Target, bacterial L-fuculose phosphate aldolase: MKLLKERSDIVNYCKQMRRTGLTKGTGGNISIFNRQSNLIAISPSGVAYERMTPIDVVIVDIDGNVIEGIRQPSSEIAMHLMCYTRPNITSVVHTHSTHCMVLAALQWELPAIHYLQALAGGPTVRCAPYETYGSVGLAQTAKEAIADRYACLLANHGLLTIGHSIEAAFSLATQIEQLAEVYLKAKQAGEPQLLDEAEIKRLLVKFETYGQKRFY

Starting minibinder: MKKLTPEERALRRKFIAMSMDVLNAMMNGEIIPGDDGYDYTGYTPEEIAYYQKGIAELKEELAQ

The two are predicted to dock like this:
């Protein structure tokens, strides 16, 4: 059975995504790219997280051909594959978390509400224009919106994050959901005071050093 | 002939145990509650055969 470690991680993080409210039902999807084997493990379409096991995870090649598994891969496979055109990216997380969905429904970007915003790779989290789920068009607009970043919103849809590890991509999805909530609540109470682009650039440099020391 | 590490063997044992728990629930007609209001029985003959094949493959790998 191919990519057992990646299958395990996908099952664990998919269950965590549901348990922590980053999605409901069978929404959301996760993939991990093993660049040594040139194979991608991706969550299945339409399998309840409560019953998901490593047997249900689908292995595909970089062109999206099913290599191993009898489940259908996630309907968003085109979007996941497009993310892997970036060097050193090994993980993609897509969520339907509530506050990110509110921003996506407004077609707003998430501005620099907090210094932790810099973990998304820039001063804003852009919102990709609306495209039908599972389409090549969605994959293309997501690629453009996430360029030089690690996250983007998808209009009328949800959030997409990428990383050089599943831990990084998933942690970012959790962080952005929290910052989206903070931003929306701040807008209800008044006009948020945003960090400027120069401060975000300083923080990007600072987080490169801090991130390297996170595991001690 | 490939020799599995202790970690690789432990991972396969964990997957077998997890998959057997789901398979047994399906075969016993147990309802697996979903948080989306949909309950899963998950025991079609095709699903049972799919799980049995996957479990057998992992057991064969452990036997090497």
């Amino acid at each position: 059975m191919k990519l057992l470690k990646e299958r395990s991680d996908i099952v664990n993080y998919c269950k965590q995504m549901r348990r922590t409210g980053l999605t409901k039902g069978t929404g959301g999807n996760i993939s991990i790219f093993n660049r040594q084997s040139n194979l991608i493990a991706i969550s299945p379409s339409g399998v309840a997280y409560e019953r998901m096991t490593p047997i249900d995870v689908v292995i595909v090649d970089i062109d999206g051909n099913v290599i191993e598994g009898i489940r259908q891969p996630s309907s968003e496979i085109a979007m996941h594959l497009m993310c892997y055109t970036r060097p050193n990216i090994t993980s993609v997380v897509h969520t339907h978390s509530t506050h990110c969905m509110v921003l996506a429904a407004l077609q707003w970007e998430l501005p620099a509400i907090h210094y932790l915003q810099a973990l998304a790779g820039g001063p804003t989290v852009r919102c990709a224009p609306y495209e039908t789920y599972g389409s090549v068009g969605l994959a293309q607009t997501a690629k453009e919106a996430i360029a030089d970043r690690y996250a983007c919103l998808l209009a009328n849809h949800g959030l997409l994050t990428i990383g050089h590890s599943i831990e990084a991509a998933f942690s970012l999805a959790t962080q952005i959901e929290q910052l989206a909530e903070v931003y929306l609540k701040a807008k209800q109470a008044g006009e948020p005071q945003l960090l400027d682009e120069a401060e975000i650039k300083r923080l990007l440099v600072k987080f490169e050093t801090y991130g390297q020391k996170r595991f001690y | 002939m490939k020799k599995l590490t202790p970690e690789e063997r432990a991972l396969r044992r964990k997957f077998i145990a997890m998959s057997m728990d789901v398979l047994n629930a399906m075969m016993n007609g147990e309802i697996i509650p979903g948080d989306d209001g949909y309950d899963y029985t998950g025991y079609t003959p095709e699903e049972i055969a799919y799980y049995q094949k996957g479990i057998a493959e992992l057991k064969e790998e452990l036997a090497q």

All structures and outcomes here are computed predictions that have not been checked by measurement.

## Mutant 1

Would leaving K14H+Y51H+G54N off the panel mean missing a better binder?

Prediction: No, modelled binding falls far below the starting design's, with no reliable placement on the target. Binder K14 and G54 only graze the target, whereas Y51 hydrogen-bonds to target T53 and D56. A shorter histidine may not reach those partners.

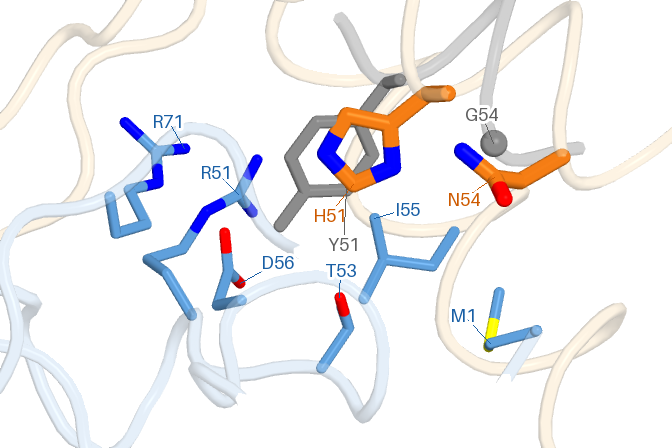
Y51H+G54N near target M1, T53, I55 and D56, with old side chains gray, new ones orange and target residues blue. Throughout, dashed lines are the polar contacts of just the one model drawn; the text goes by what most predictions agree on, which may be fewer bonds.

## Mutant 2

Does G54N alone reduce the binder's affinity for the target?

Prediction: No, it raises the expected affinity, and this becomes the running best. Glycine in the binder's second helix hardly reaches target M1 and I55, while asparagine rests against both. Filling that space apparently outweighs binder L58 losing contact with target M1.

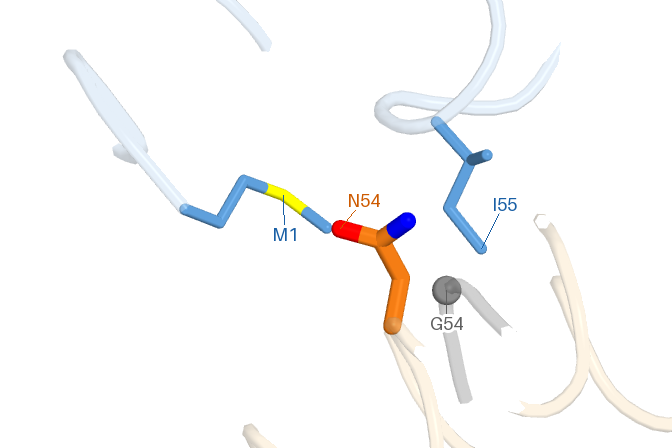
G54N beside target M1 and I55.

## Mutant 3

In what direction, if any, would F15N+Y40F move binding?

Prediction: Upward, so both edits join the running best. In the first helix, binder F15 touches target L4, S8 and P54, while asparagine keeps only P54. Binder loop position 40 skims the target with either ring. These contacts do not explain the gain.

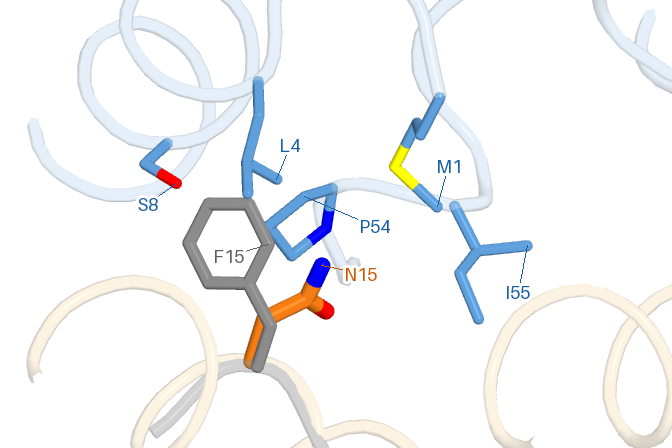
F15N near target L4, S8 and P54.

## Mutant 4

Is L11H+S19G+D36P expected to keep, gain or lose binding?

Prediction: Likely to lose a great deal, with no dependable bound structure. Binder L11 lies against target L4 and K5, a fit that polar histidine may spoil. Glycine could also loosen the first helix, and proline could distort the loop where binder D36 meets target G25.

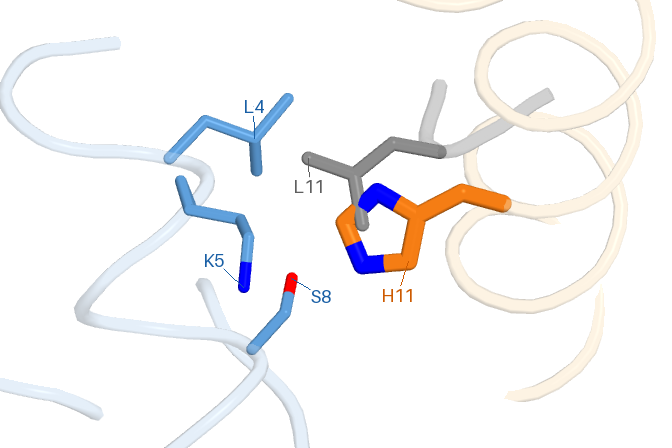
L11H near target L4, K5 and S8.

## Mutant 5

Which way does binding move with I32L?

Prediction: It stays about flat, and the running best is unchanged. Both side chains lean on target R51 from the binder's loop, plausibly because they are alike in size and hydrophobicity.

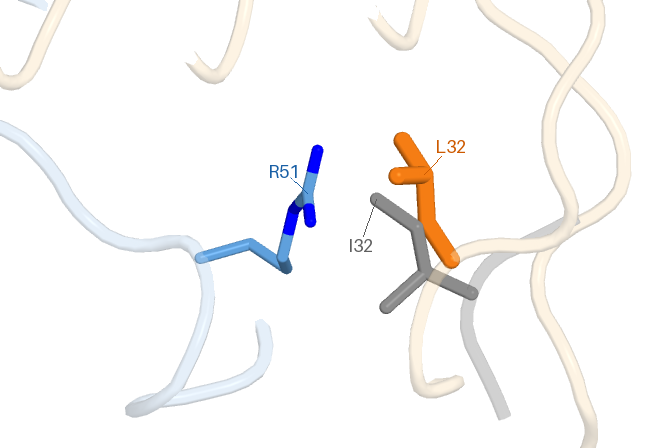
I32L beside target R51.

## Mutant 6

Would skipping D21Q+Y50H mean overlooking a better binder?

Prediction: No, computed binding declines. Binder Y50 spans target I55, G69 and I70, but the smaller histidine reaches only I70. Binder position 21 has no lasting contact either way, so reduced coverage is the likelier cause, despite a new contact between binder F40 and target A48.

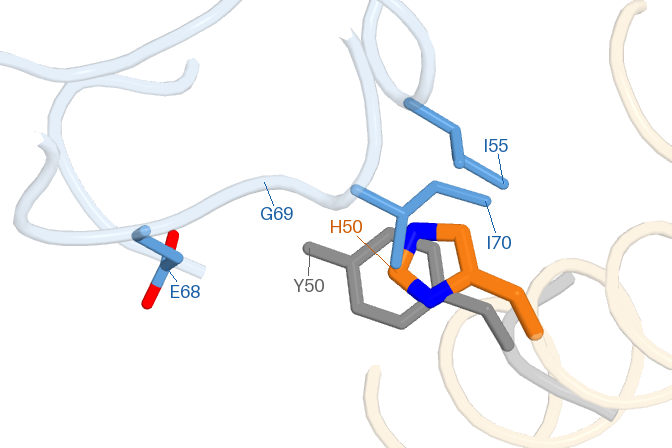
Y50H near target I55, G69 and I70.

## Mutant 7

Does N15I+D21R+I32L reduce affinity for the target?

Prediction: No, it raises modelled affinity greatly, and all three edits enter the running best. Binder I15 keeps target P54 and adds L4, a hydrophobic pair that should suit isoleucine. Binder R21 makes no stable contact, and L32 stays against target R51.

Elsewhere, binder D35 trades its salt bridge with target R18 for one with R51, which binder E47 also engages. Binder P33 meets target E50, and binder M18 leaves target V11. No single edit can take the credit, though I32L alone makes little difference.

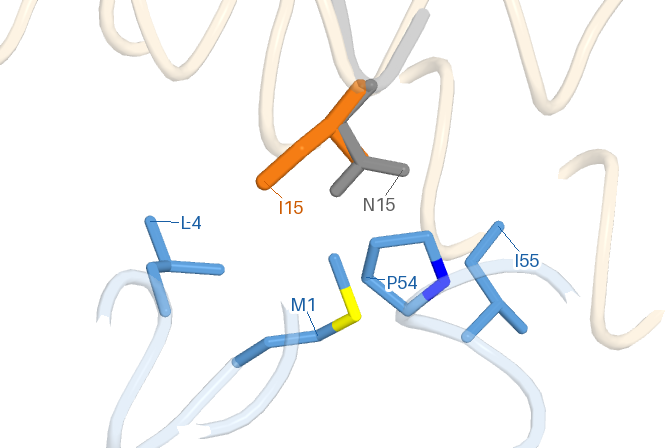
N15I near target L4 and P54.

## Mutant 8

In what direction, if any, would M18K+L58T shift binding?

Prediction: Sharply downward, with no trustworthy placement. Binder M18 sits against target T53, and binder L58 against target M1 and L4. A charged lysine and a short, polar threonine probably weaken hydrophobic contact from both helices at once.

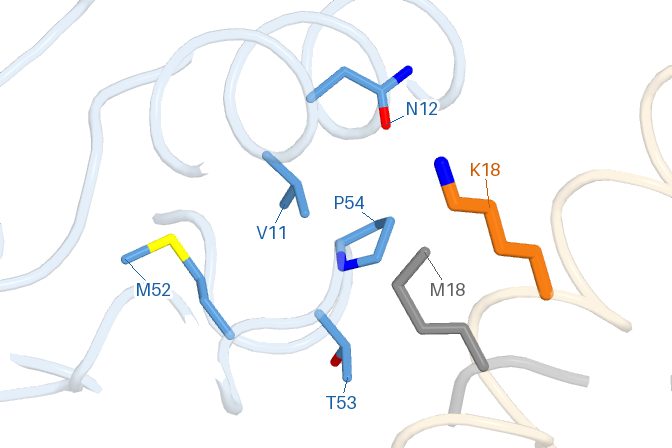
M18K near target M52, T53 and P54, with the mutant overlaid on the earlier design's pose.

## Mutant 9

Should R12A+L32Y+Y51F be expected to keep, gain or lose binding?

Prediction: Likely to lose heavily. Lacking a hydroxyl, binder F51 still touches target I55 and D56 but forfeits the hydrogen bonds to T53 and D56. Binder A12 scarcely reaches target L4, which arginine lies against. Binder Y32 adds a backbone hydrogen bond with target R51, yet that arginine's salt bridges to binder D35 and E47 disappear. Any of these losses could contribute.

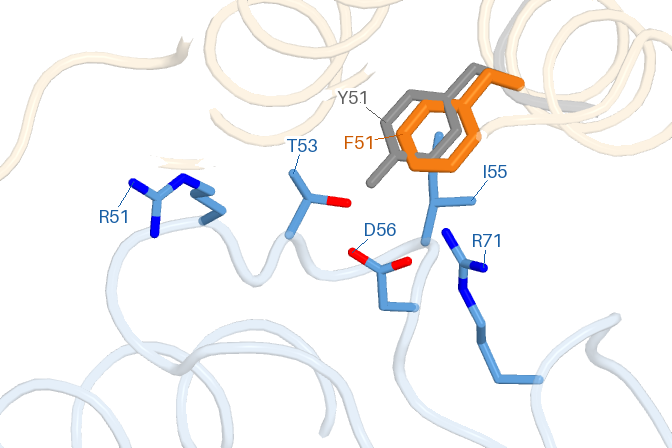
Y51F near target T53, I55 and D56.

## Mutant 10

Which direction does binding take with R12M?

Prediction: Downward. Methionine preserves the contact with target L4, but binder E47 loses its salt bridge to target R51, which now meets binder F40 and Y43. The cost may therefore be indirect, arising from this rearrangement.

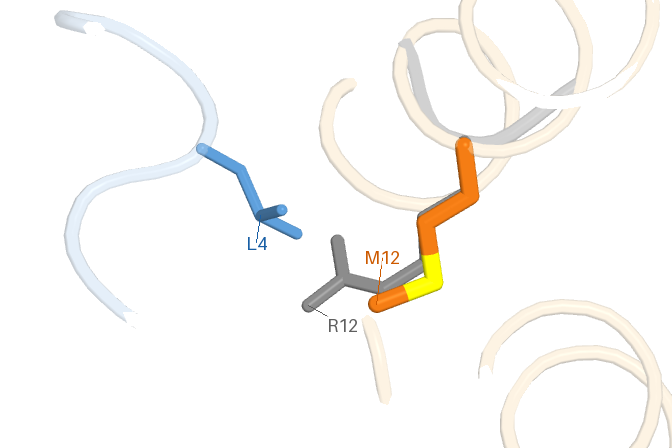
R12M beside target L4.

## Mutant 11

If D35E+Y50N+N54Y is left out, is a better binder missed?

Prediction: No, expected binding drops steeply, and no convincing complex forms. Asparagine probably cannot cover target I55, G69 and I70 as binder Y50 does. Tyrosine may crowd target M1 and I55 where binder N54 fits, and the longer glutamate may misalign the salt bridge to target R51.

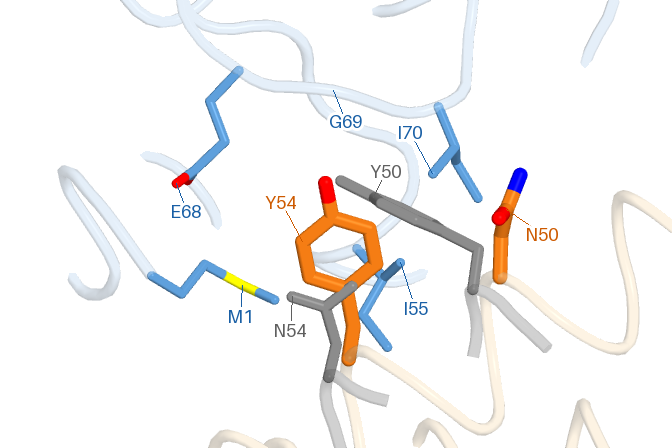
Y50N+N54Y near target M1, I55, G69 and I70.

## Mutant 12

Does D35K+Y50D lower the binder's affinity?

Prediction: Yes, computed affinity falls greatly, and the binder shifts position. Reversing the charge at binder position 35 removes its salt bridge to target R51, and binder E47 loses that partner too. Binder D50 keeps only target I70 from the tyrosine's contacts, and a small charged group seems ill suited to this hydrophobic patch.

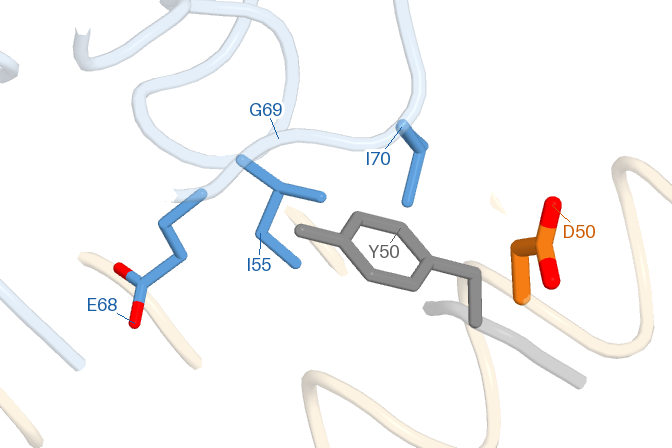
Y50D near target I55, E68, G69 and I70.

## Mutant 13

Which way, if at all, would L32M+G34I move binding?

Prediction: Downward. Binder M32 loses leucine's hold on target R51, while binder I34, like glycine, only brushes target A48. Both salt bridges to target R51 vanish, and binder D35 ends up near target E50, where the like charges may repel.

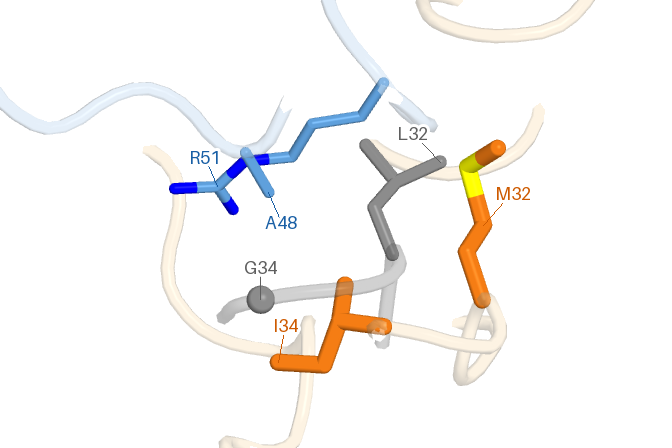
L32M+G34I near target A48 and R51.

## Mutant 14

Is D35P+L58Y likely to keep, gain or lose binding?

Prediction: Likely to lose much of it, leaving the bound arrangement uncertain. Proline cannot replace binder D35's salt bridge to target R51, and tyrosine may be too bulky for binder L58's place against target M1 and L4. The two effects cannot be separated.

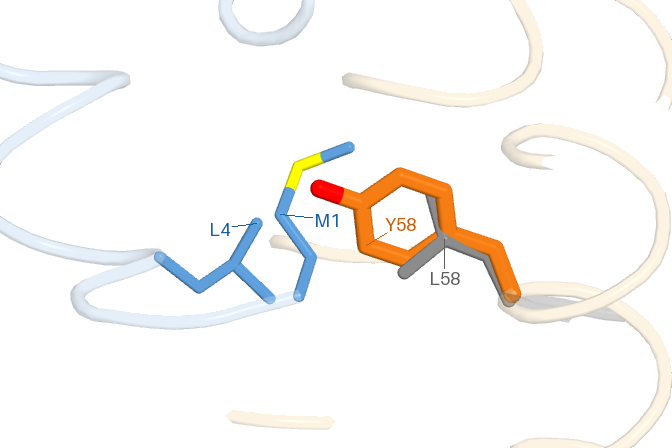
L58Y beside target M1 and L4.

## Mutant 15

Where does binding go with I15E+S19A+E47D?

Prediction: Far downward, with no reliable fit. Glutamate puts a charge where binder I15 meets the hydrophobic target L4 and P54. Shortening binder E47 may break its salt bridges to target R51 and R71. Alanine's effect where binder S19 touches target I55 is unclear.

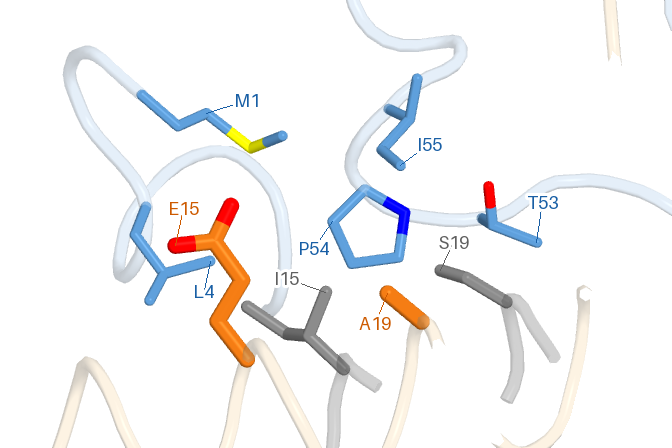
I15E+S19A near target L4, T53, P54 and I55.

## Mutant 16

Would dropping Y51I+I55V from the panel mean missing a better binder?

Prediction: No, modelled binding declines severely, and the binder finds no clear position. Isoleucine lacks both the ring and the hydroxyl that binder Y51 presents to target T53, I55 and D56. The binder's own I55 hardly contacts the target, so Y51I is the likelier cause.

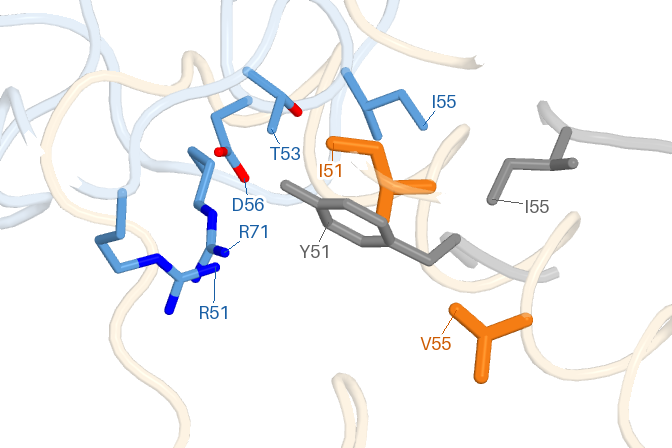
Y51I+I55V near target T53, I55 and D56, with the mutant overlaid on the earlier design's pose.

## What does this target want from a binder?

Mutant 7 is the best design overall. It carries F15I+D21R+I32L+Y40F+G54N and is predicted to bind far better than the start, through a confidently modelled interface.

Final sequence: MKKLTPEERALRRKIIAMSMRVLNAMMNGEILPGDDGYDFTGYTPEEIAYYQKNIAELKEELAQ

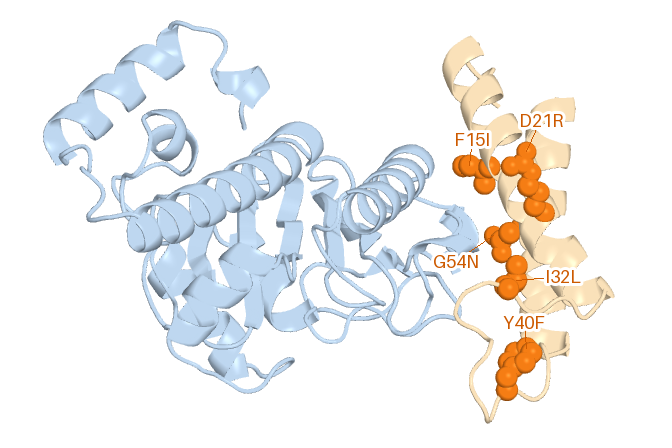
The whole final complex, with the target pale blue, the binder pale orange and side chains that differ from the start as orange spheres.

On the binder's second helix, the predictions favor two tyrosines: Y50 to cover target I55, G69 and I70, and Y51 to hydrogen-bond with target T53 and D56. Beside target M1 and I55, they prefer asparagine to glycine at binder position 54, the only gain traced to a single edit.

Around target M1, L4, T53 and P54, they favor the medium-sized hydrophobic binder residues L11, I15, M18 and L58, with arginine rather than methionine at position 12. Target R51 appears best served by leucine or isoleucine at binder position 32 and by the acidic binder residues D35 and E47.

The predictions argue against shrinking either tyrosine, placing charges at binder positions 15 or 18, adding bulky rings at 54 or 58, and disturbing the salt bridges to target R51. Most of these cautions are inferred from combined edits, so each is tentative on its own.